# Substitutions in a minibinder against an LprI-like domain

The target is a lysozyme inhibitor LprI-like N-terminal domain-containing protein from Roseobacteraceae.

Target sequence: MRIALLAVMLAGPVAAQERVFDASVAEACLESVGVSGAFEDCVGQAAERCMDETDGGQTTAGMSQCLQAEAQWWDTVLNATYGELLAFSKEADAANGVEVPSQETALRDMQRAWIGYRDAKCGFERSQWGRGSGAGPAVAACLMEETAQQARVLKSALPE

Starting binder: RRRPERFLRYLVRLFLRRYARRNGRPAGEDDVDFFLEKIEEMFDDLDEEEMELLKELFLEEVSR

Here is the predicted structure of the unmutated complex.
């Protein structure tokens, strides 16, 4: 066996190119606009860049994968923001005493209800596509948009 | 047939943002046929009513 065979293998064994998702696109936009009225302009930007840069990104499968990646990124933003707001809510409860409705309980109840709403809404929107090729991208876009909006809600509730 | 209008509006926004990024200028009314062509390349099962709605949503958005 020869080195030339290994050299050929070389040029060959590049793993299948994975989804090219760059969260810094969304991070930069969010840092610039915060929770202002321009917030919605940030939603979808990283997914769109991913569709442009990923091999096969202009297919429904590639579109779905890129939208799912941004939805997952918004999920990380949401969870981090929830943790911060939960900590502040616990401190407020300790300061306010037991005669005032608990902020921690209300926050936890809101998030539990929101998760159920998101899943139901996006499930309903998916169902409206029936067997259509847009069902995958549509549900991924719904999850991305709903998760981003809830992240905005929680960020708006954080004290400065 | 009831397709979610919300996702069709998202397709318009997707195209408009991509167009502006690639061309350095916003899309206008004259770009509607190009938009519809790209949608048909991506989705081969949209009917005439859905394509007409996409056209209307596109023209509404670029006129803002």
């Amino acid at each position: 066996m020869r080195i030339a065979l290994l050299a050929v293998m070389l040029a060959g064994p590049v793993a299948a190119q994975e989804r090219v998702f760059d969260a810094s696109v969304a991070e930069a936009c969010l840092e610039s606009v915060g929770v202002s009225g321009a917030f919605e302009d940030c939603v979808g930007q990283a997914a769109e860049r991913c569709m442009d840069e990923t091999d096969g990104g202009q297919t429904t499968a590639g579109m779905s994968q890129c939208l799912q990646a941004e939805a997952q990124w918004w999920d990380t933003v949401l969870n981090a923001t929830y943790g911060e707001l939960l900590a502040f809510s616990k401190e407020a409860d300790a300061a306010n005493g037991v005669e005032v409705p608990s902020q921690e309980t209300a926050l936890r109840d809101m998030q539990r209800a929101w998760i159920g709403y998101r899943d139901a809404k996006c499930g309903f929107e998916r169902s409206q596509w029936g067997r259509g090729s847009g069902a995958g991208p549509a549900v991924a876009a719904c999850l991305m948009e709903e998760t981003a909006q809830q992240a905005r809600v929680l960020k708006s509730a954080l004290p400065e | 047939r009831r397709r979610p209008e919300r996702f069709l509006r998202y397709l318009v926004r997707l195209f408009l943002r991509r167009y502006a990024r690639r061309n350095g200028r916003p899309a206008g009314e004259d770009d509607v046929d190009f938009f519809l062509e790209k949608i048909e390349e991506m989705f081969d099962d949209l009917d005439e009513e859905e394509m007409e709605l996409l056209k209307e949503l596109f023209l509404e958005e670029v006129s803002r």

All structures here are computed models of the binder with its target, and all binding outcomes are predicted from them rather than measured.

## Round 1

Consider Phe7→Trp with Phe43→Ala. Phe7, in the binder's first helix, rests against target Trp129, Pro137, Ala138 and Ala141, while loop residue Phe43 lies on target Thr60, Ser133 and Gly134.

The pair is predicted to worsen binding, and the starting design remains the baseline. The variant cannot be placed reliably on the target. Tryptophan may crowd the first site, or alanine may leave the second bare.

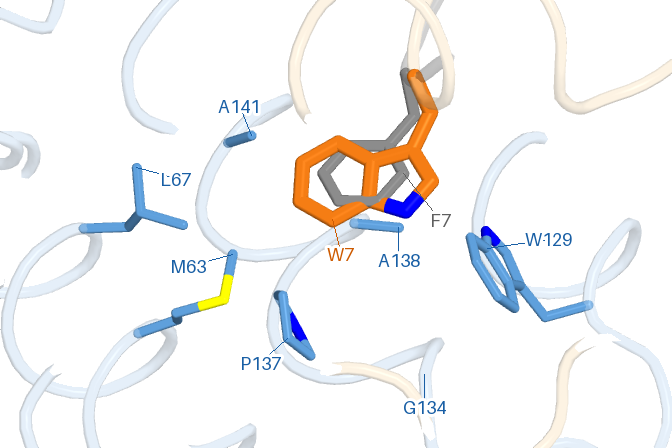
Phe7→Trp near target Trp129, Pro137, Ala138 and Ala141, with the old side chain gray, the new one orange and target residues blue. Throughout, dashed lines are the polar contacts of just the one model drawn; only those that persist from model to model count as bonds in the text.

## Round 2

Tyr10→Trp enlarges a first-helix side chain that touches target Leu67. It is expected to leave binding about as it is, so the baseline stands.

Trp10 keeps Leu67 and also reaches target Met51 and Met63. This greasy patch apparently has room for a larger ring, but the added contact brings no clear benefit.

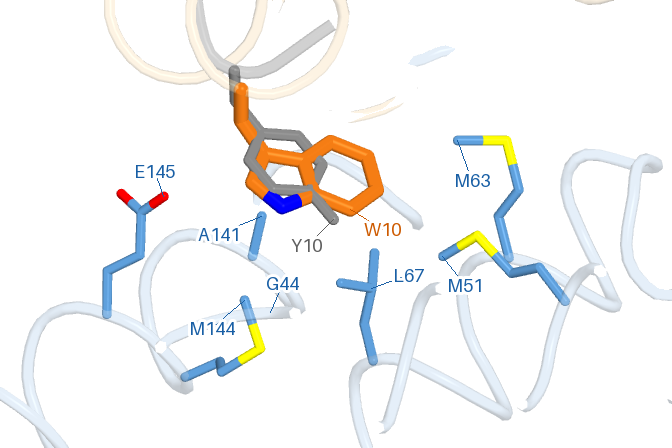
Tyr10→Trp near target Met51, Met63 and Leu67.

## Round 3

The binder is changed by Phe7→Trp and Arg17→Lys. Phe7 sits between target Trp129 and Ala141. Arg17, farther along the helix, forms a salt bridge with target Glu48 and a hydrogen bond to the Val43 backbone.

What follows is weaker predicted binding, with no dependable pose, and both are dropped. Trp7 has now appeared in two losing variants, which casts suspicion on its bulk. However, lysine may also be unable to span both of arginine's partners.

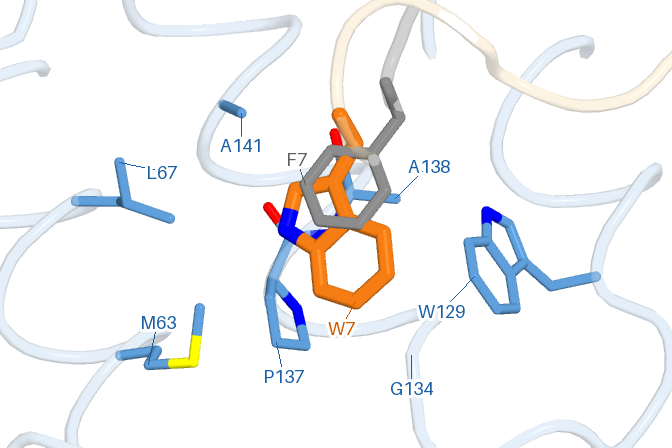
Phe7→Trp near target Trp129, Gly134, Pro137 and Ala141.

## Round 4

Consider Arg6→Glu, Phe7→Met and Phe43→Ile. Arg6, in the first helix, forms salt bridges with target Glu125, Glu145 and Glu146, close to the like-charged Lys121. The two phenylalanines cover the target's Pro137 and Thr60 patches, respectively.

Predicted binding worsens and the baseline is unchanged. The model finds no convincing placement. An acid facing a glutamate cluster is a plausible cause, although both aromatic rings disappear at the same time.

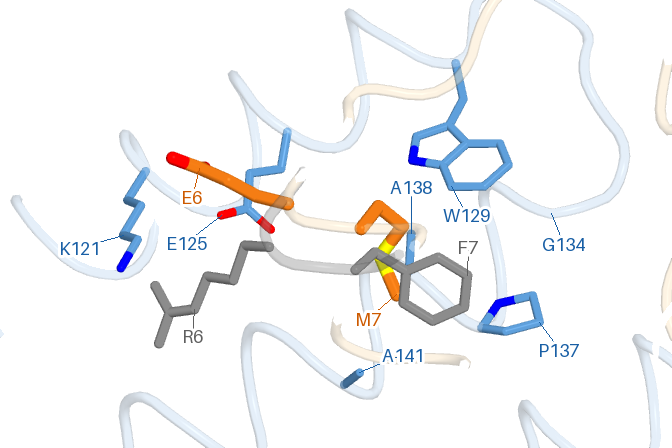
Phe7→Met and Arg6→Glu near target Lys121, Glu125, Trp129 and Pro137.

## Round 5

Tyr10→Leu, Leu11→Gln and Arg17→Tyr all fall in the first helix. Tyr10 touches target Leu67, Leu11 grazes Met63, and Arg17 engages Glu48 and the Val43 backbone.

The set is expected to weaken binding and is discarded. Its pose is uncertain. Tyr17 cannot form a salt bridge, and Gln11 puts a polar group beside a methionine, so the loss need not come from Leu10.

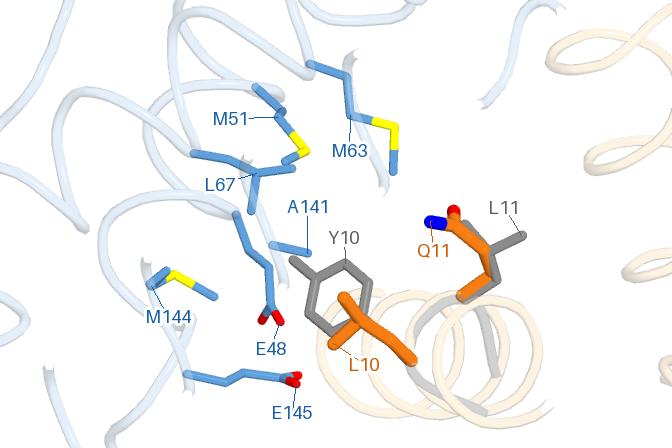
Tyr10→Leu and Leu11→Gln, overlaid on the baseline's pose, near target Met51, Met63 and Leu67.

## Round 6

The binder is changed by Arg6→Lys alone, where arginine pairs with target Glu125, Glu145 and Glu146. The result is enhanced predicted binding, and this variant becomes the baseline.

Lys6 keeps the Glu125 and Glu145 salt bridges and now lies against Glu125, but loses Glu146 and remains near target Lys121. Elsewhere, binder Arg18 settles against target Gln58, and binder Met42 against Gln58 and Thr59. The slimmer cation may let the whole binder seat better while still complementing the acids.

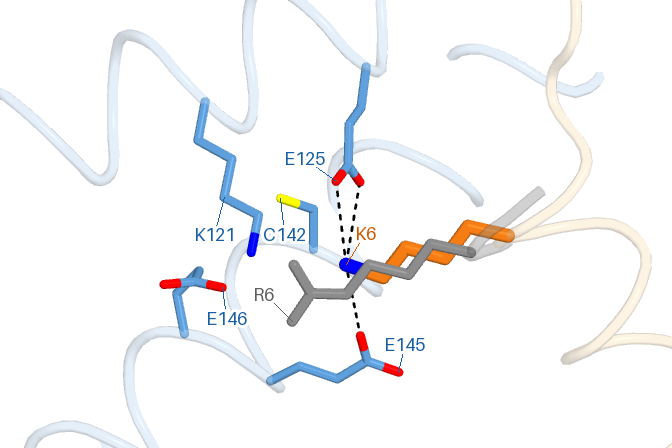
Arg6→Lys among target Lys121, Glu125, Glu145 and Glu146.

## Round 7

Consider Arg3→Phe, in the binder's N-terminal loop, where arginine now only brushes target Gln128. Binding is predicted to worsen, so the Lys6 baseline stays.

Phe3 finds no lasting partner, although binder Asp45 gains contact with target Gly132. Removing a positive charge near an acidic target could matter, but the contacts do not explain the loss.

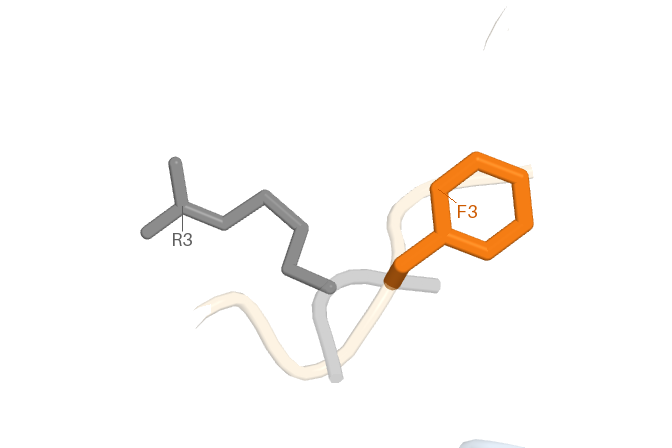
Arg3→Phe, with no target residue close enough to draw.

## Round 8

Leu8→Lys, in the first helix, and Leu46→Phe, in the loop after the second, replace two leucines that touch target Trp129. Together they are expected to weaken binding, and neither is kept.

Phe46 still meets Trp129, but Lys8 loses touch with the target. The binder's loop contacts also shift: Asp44 hydrogen-bonds to target Ser133 and Asp45 meets Trp129 and Gly132, while Phe43 leaves Ser133. Lysine may cover the tryptophan poorly, or the larger Phe46 may disturb the loop.

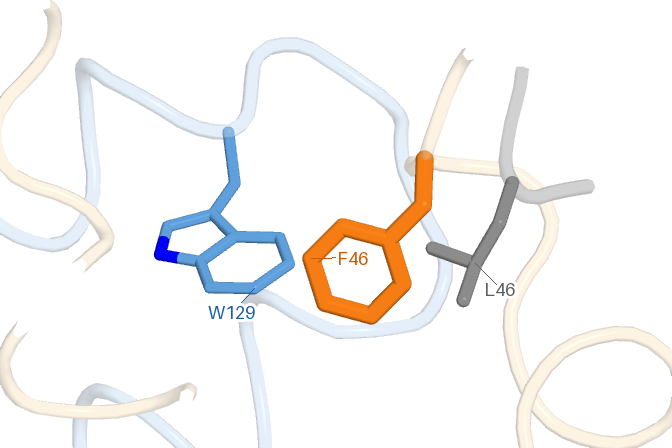
Leu46→Phe beside target Trp129.

## Round 9

The binder is changed by Pro26→Lys, at a loop position with no stable target contact. Predicted binding is impaired, and proline is retained.

Lys26 makes no stable contact either. Binder Met42 loses target Thr59, while binder Asp45 gains target Gly132. The effect is presumably indirect, perhaps because the rigid proline helps hold the first two helices in position.

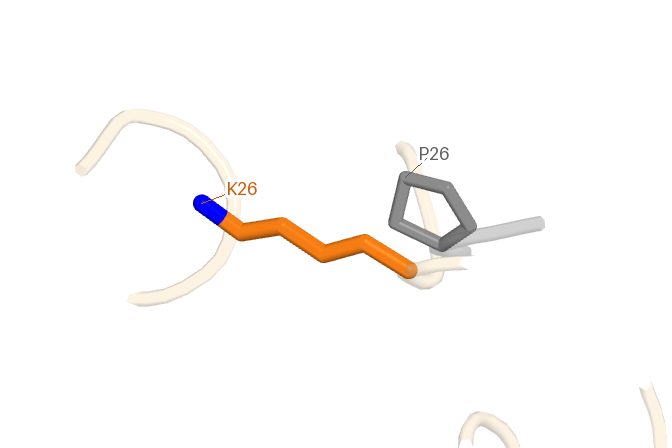
Pro26→Lys, with no target residue within drawing range.

## Round 10

Consider Arg18→Lys with Arg21→Lys, late in the first helix. Arg18 forms a salt bridge with target Asp52 and lies against Gln58. Arg21 pairs with target Glu48 and Asp52, near the like-charged Arg49.

The pair is predicted to worsen binding and is set aside. No trustworthy pose emerges even though charge is preserved. At least one of these sites may need arginine's reach and its broad hydrogen-bonding group.

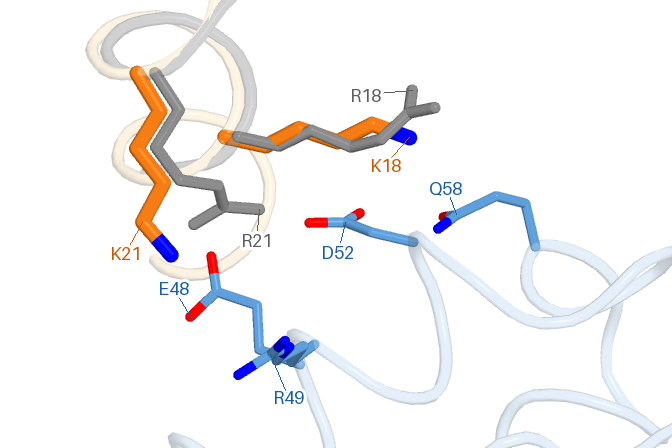
Arg18→Lys and Arg21→Lys near target Glu48, Arg49, Asp52 and Gln58.

## Round 11

Phe7→Ile, Leu14→Phe and Arg21→Gln span the first helix. Phe7 covers the target's Trp129 and Pro137 patch, Leu14 rests on Glu48 and Met51, and Arg21 pairs with Glu48 and Asp52.

Binding is expected to weaken greatly, and the baseline holds. The variant has no reliable placement. Isoleucine lacks a flat ring, Phe14 adds bulk, and glutamine gives up the salt bridges; any of these could contribute.

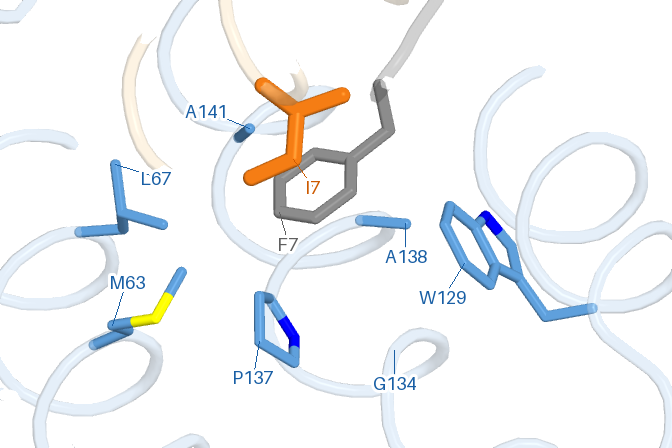
Phe7→Ile near target Trp129, Pro137, Ala138 and Ala141.

## Round 12

The binder is changed by Arg3→Tyr and Arg17→His. Arg3 skims target Gln128, and Arg17 lies along target Glu48 in a salt bridge.

A large predicted impairment follows, and both are rejected. The model cannot settle on a pose. Short, mostly neutral histidine is probably a poor partner for Glu48, though the change at position 3 may share the cost.

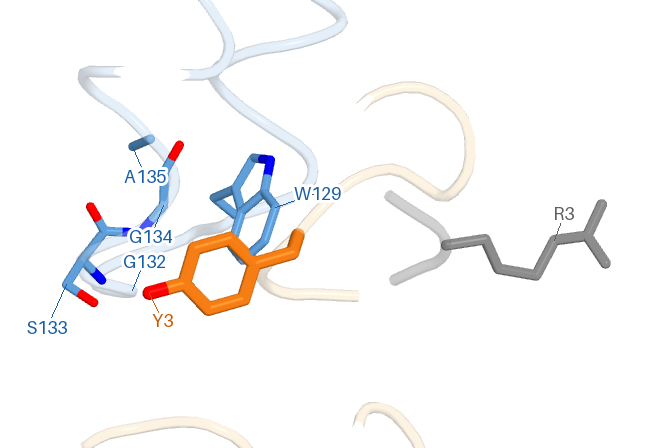
Arg3→Tyr, overlaid on the baseline's pose, near target Trp129, Gly132 and Ser133.

## Round 13

Consider Lys6→Arg, Phe43→Gln and Leu46→Glu. Lys6 pairs with target Glu125 and Glu145. In the binder's loop, Phe43 covers target Thr60, Met63, Ser133 and Gly134, and Leu46 touches Trp129.

Predicted binding becomes far worse, with no credible pose, so the baseline is kept. Arg6 undoes an earlier gain, but the starting design docked with it. The loss of the pose therefore points more toward making the two hydrophobic loop residues polar.

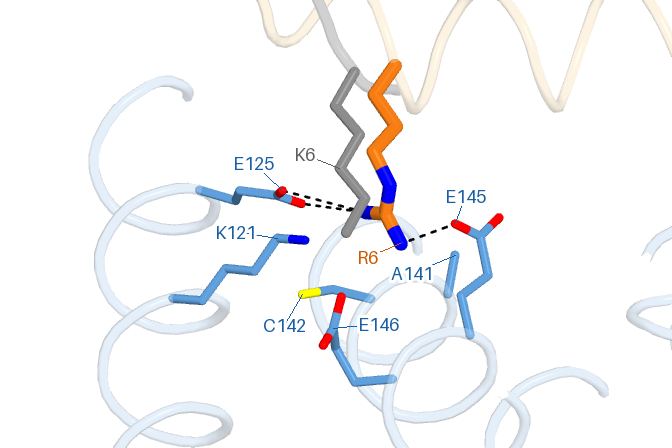
Lys6→Arg among target Lys121, Glu125, Glu145 and Glu146.

## Round 14

Pro4→Tyr, Lys6→His and Asp45→Gln alter the N-terminal loop, the first helix and the loop after the second helix. Pro4 touches target Trp129, Lys6 pairs with Glu125 and Glu145, and binder Asp45 hydrogen-bonds to the backbone and side chain of target Ser133.

The combination is expected to weaken binding and is not adopted. Its placement is unresolved. Histidine likely weakens the charge pairing, while glutamine may not reproduce aspartate's compact hydrogen bonds. Tyr4's part is unknown.

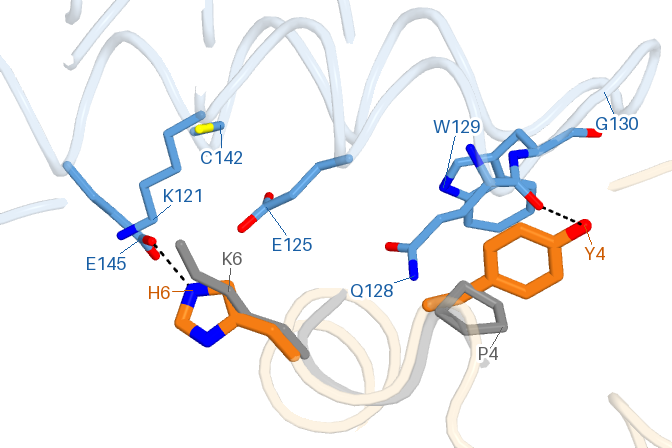
Lys6→His and Pro4→Tyr near target Glu125, Gln128, Trp129 and Glu145.

## Round 15

The binder is changed by Arg3→Phe, Leu14→Met and Met42→Ile. Arg3 grazes target Gln128 and Leu14 rests on Glu48 and Met51. Met42, in the second helix, touches target Gln58, Thr59 and Met63.

Predicted binding is enhanced, and all three enter the baseline. Met14 keeps leucine's partners and adds target Met63, Ile42 keeps methionine's, and Phe3 has no lasting contact. Binder Tyr10 gains a hydrogen bond to target Glu48. Binder Arg17 gains hydrogen bonds to the target backbone at Asp41 and Val43, although it packs less against Glu48, as does Arg18 against Gln58.

Since Phe3 was unfavorable alone, the gain probably comes from flexible Met14, compact Ile42 or both fitting the hydrophobic patch better.

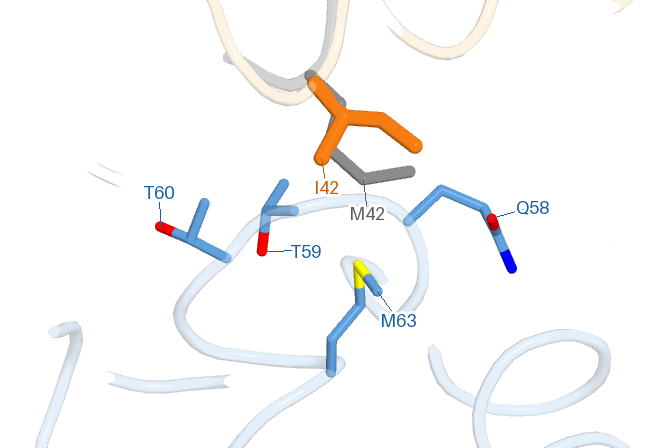
Met42→Ile near target Gln58, Thr59, Thr60 and Met63.

## Round 16

Consider Leu8→His with Tyr10→Leu. Leu8 now makes only glancing contact with target Trp129. Tyr10 lies against target Leu67 and Met144 and hydrogen-bonds to Glu48.

The pair is predicted to improve binding greatly and becomes the baseline. His8 packs against Trp129, while Leu10 only lightly touches target Leu67, Ala141, Met144 and Glu145. Binder Lys6 gains packing on Glu145 and a salt bridge with Glu146. Binder Arg17 moves onto target Gln45, giving up its Glu48 salt bridge and Val43 hydrogen bond, and Met14 leaves Met63.

Histidine's ring may suit the tryptophan, and the smaller Leu10 may let the helix settle differently. Neither is tested alone.

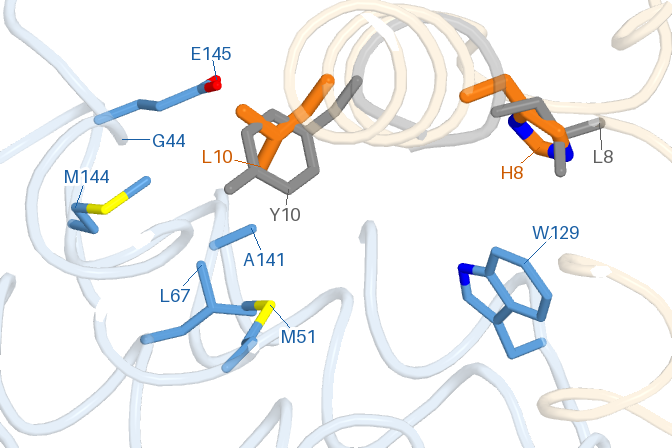
Tyr10→Leu and Leu8→His near target Leu67, Trp129, Ala141 and Met144.

## Round 17

Leu10→Tyr, Arg22→Leu and Glu50→Asp come together. Leu10 skims the target around Leu67 and Met144. Arg22, at the end of the first helix, pairs with target Asp52, and Glu50, in the third helix, brushes target Trp129.

Binding is expected to weaken sharply, and the baseline stays. Tyr10 meets Leu67, while Leu22 and Asp50 have no steady partners. Binder Met14 and Arg17 recover the contacts lost in round 16, but Lys6 stops packing on target Glu145 and Arg21 loses its Glu48 salt bridge. This reversal suggests that position 10 influences how the helix sits, although losing Arg22's salt bridge could also account for the drop.

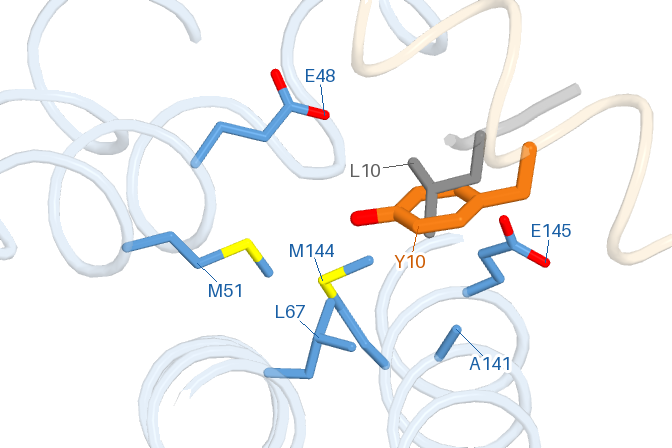
Leu10→Tyr near target Met51, Leu67, Ala141 and Met144.

## What this target favors

The best design is the round 16 variant, carrying Arg3→Phe, Arg6→Lys, Leu8→His, Tyr10→Leu, Leu14→Met and Met42→Ile. It is predicted to bind far better than the start, with a confidently modelled interface.

Final binder: RRFPEKFHRLLVRMFLRRYARRNGRPAGEDDVDFFLEKIEEIFDDLDEEEMELLKELFLEEVSR

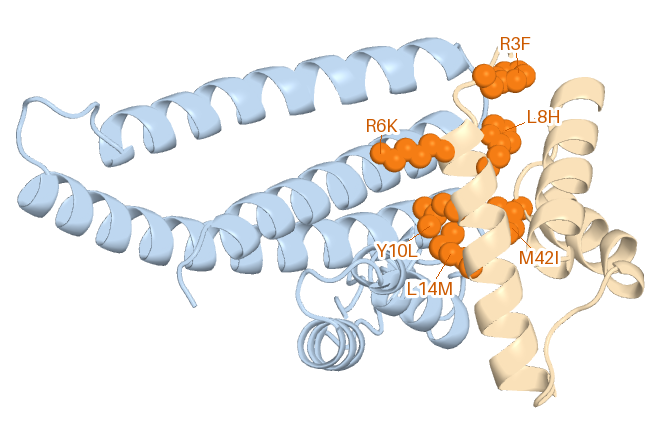
The final complex, with the target pale blue, the binder pale orange and side chains that differ from the start as orange spheres.

The predictions favor a first helix with positive charge at both ends. Lysine is preferred to arginine at binder position 6, facing target Glu145 and Glu146, which is the only gain traced to a single substitution. Binder Arg13 also pairs with Glu145. Farther along, Arg17 lies against target Gln45 and Glu48, while Arg18, Arg21 and Arg22 converge on Asp52.

Between these charges, the models favor close-fitting side chains: Phe7 on the target's Trp129 and Pro137 patch, His8 against Trp129, a modest leucine at 10, and Met14 on Met51. Binder Ile42 and Phe43 cover the target from Gln58 to Met63, and binder Asp45 hydrogen-bonds to target Ser133.

The predictions argue against replacing Phe7, Phe43 or the arginines at 17, 18, 21 and 22, and against an acid or histidine at 6, though all these were tested only in combinations. They also favor keeping Pro26 despite its lack of contact, and give no reason to seek extra bulk at 10 or a ring at 3.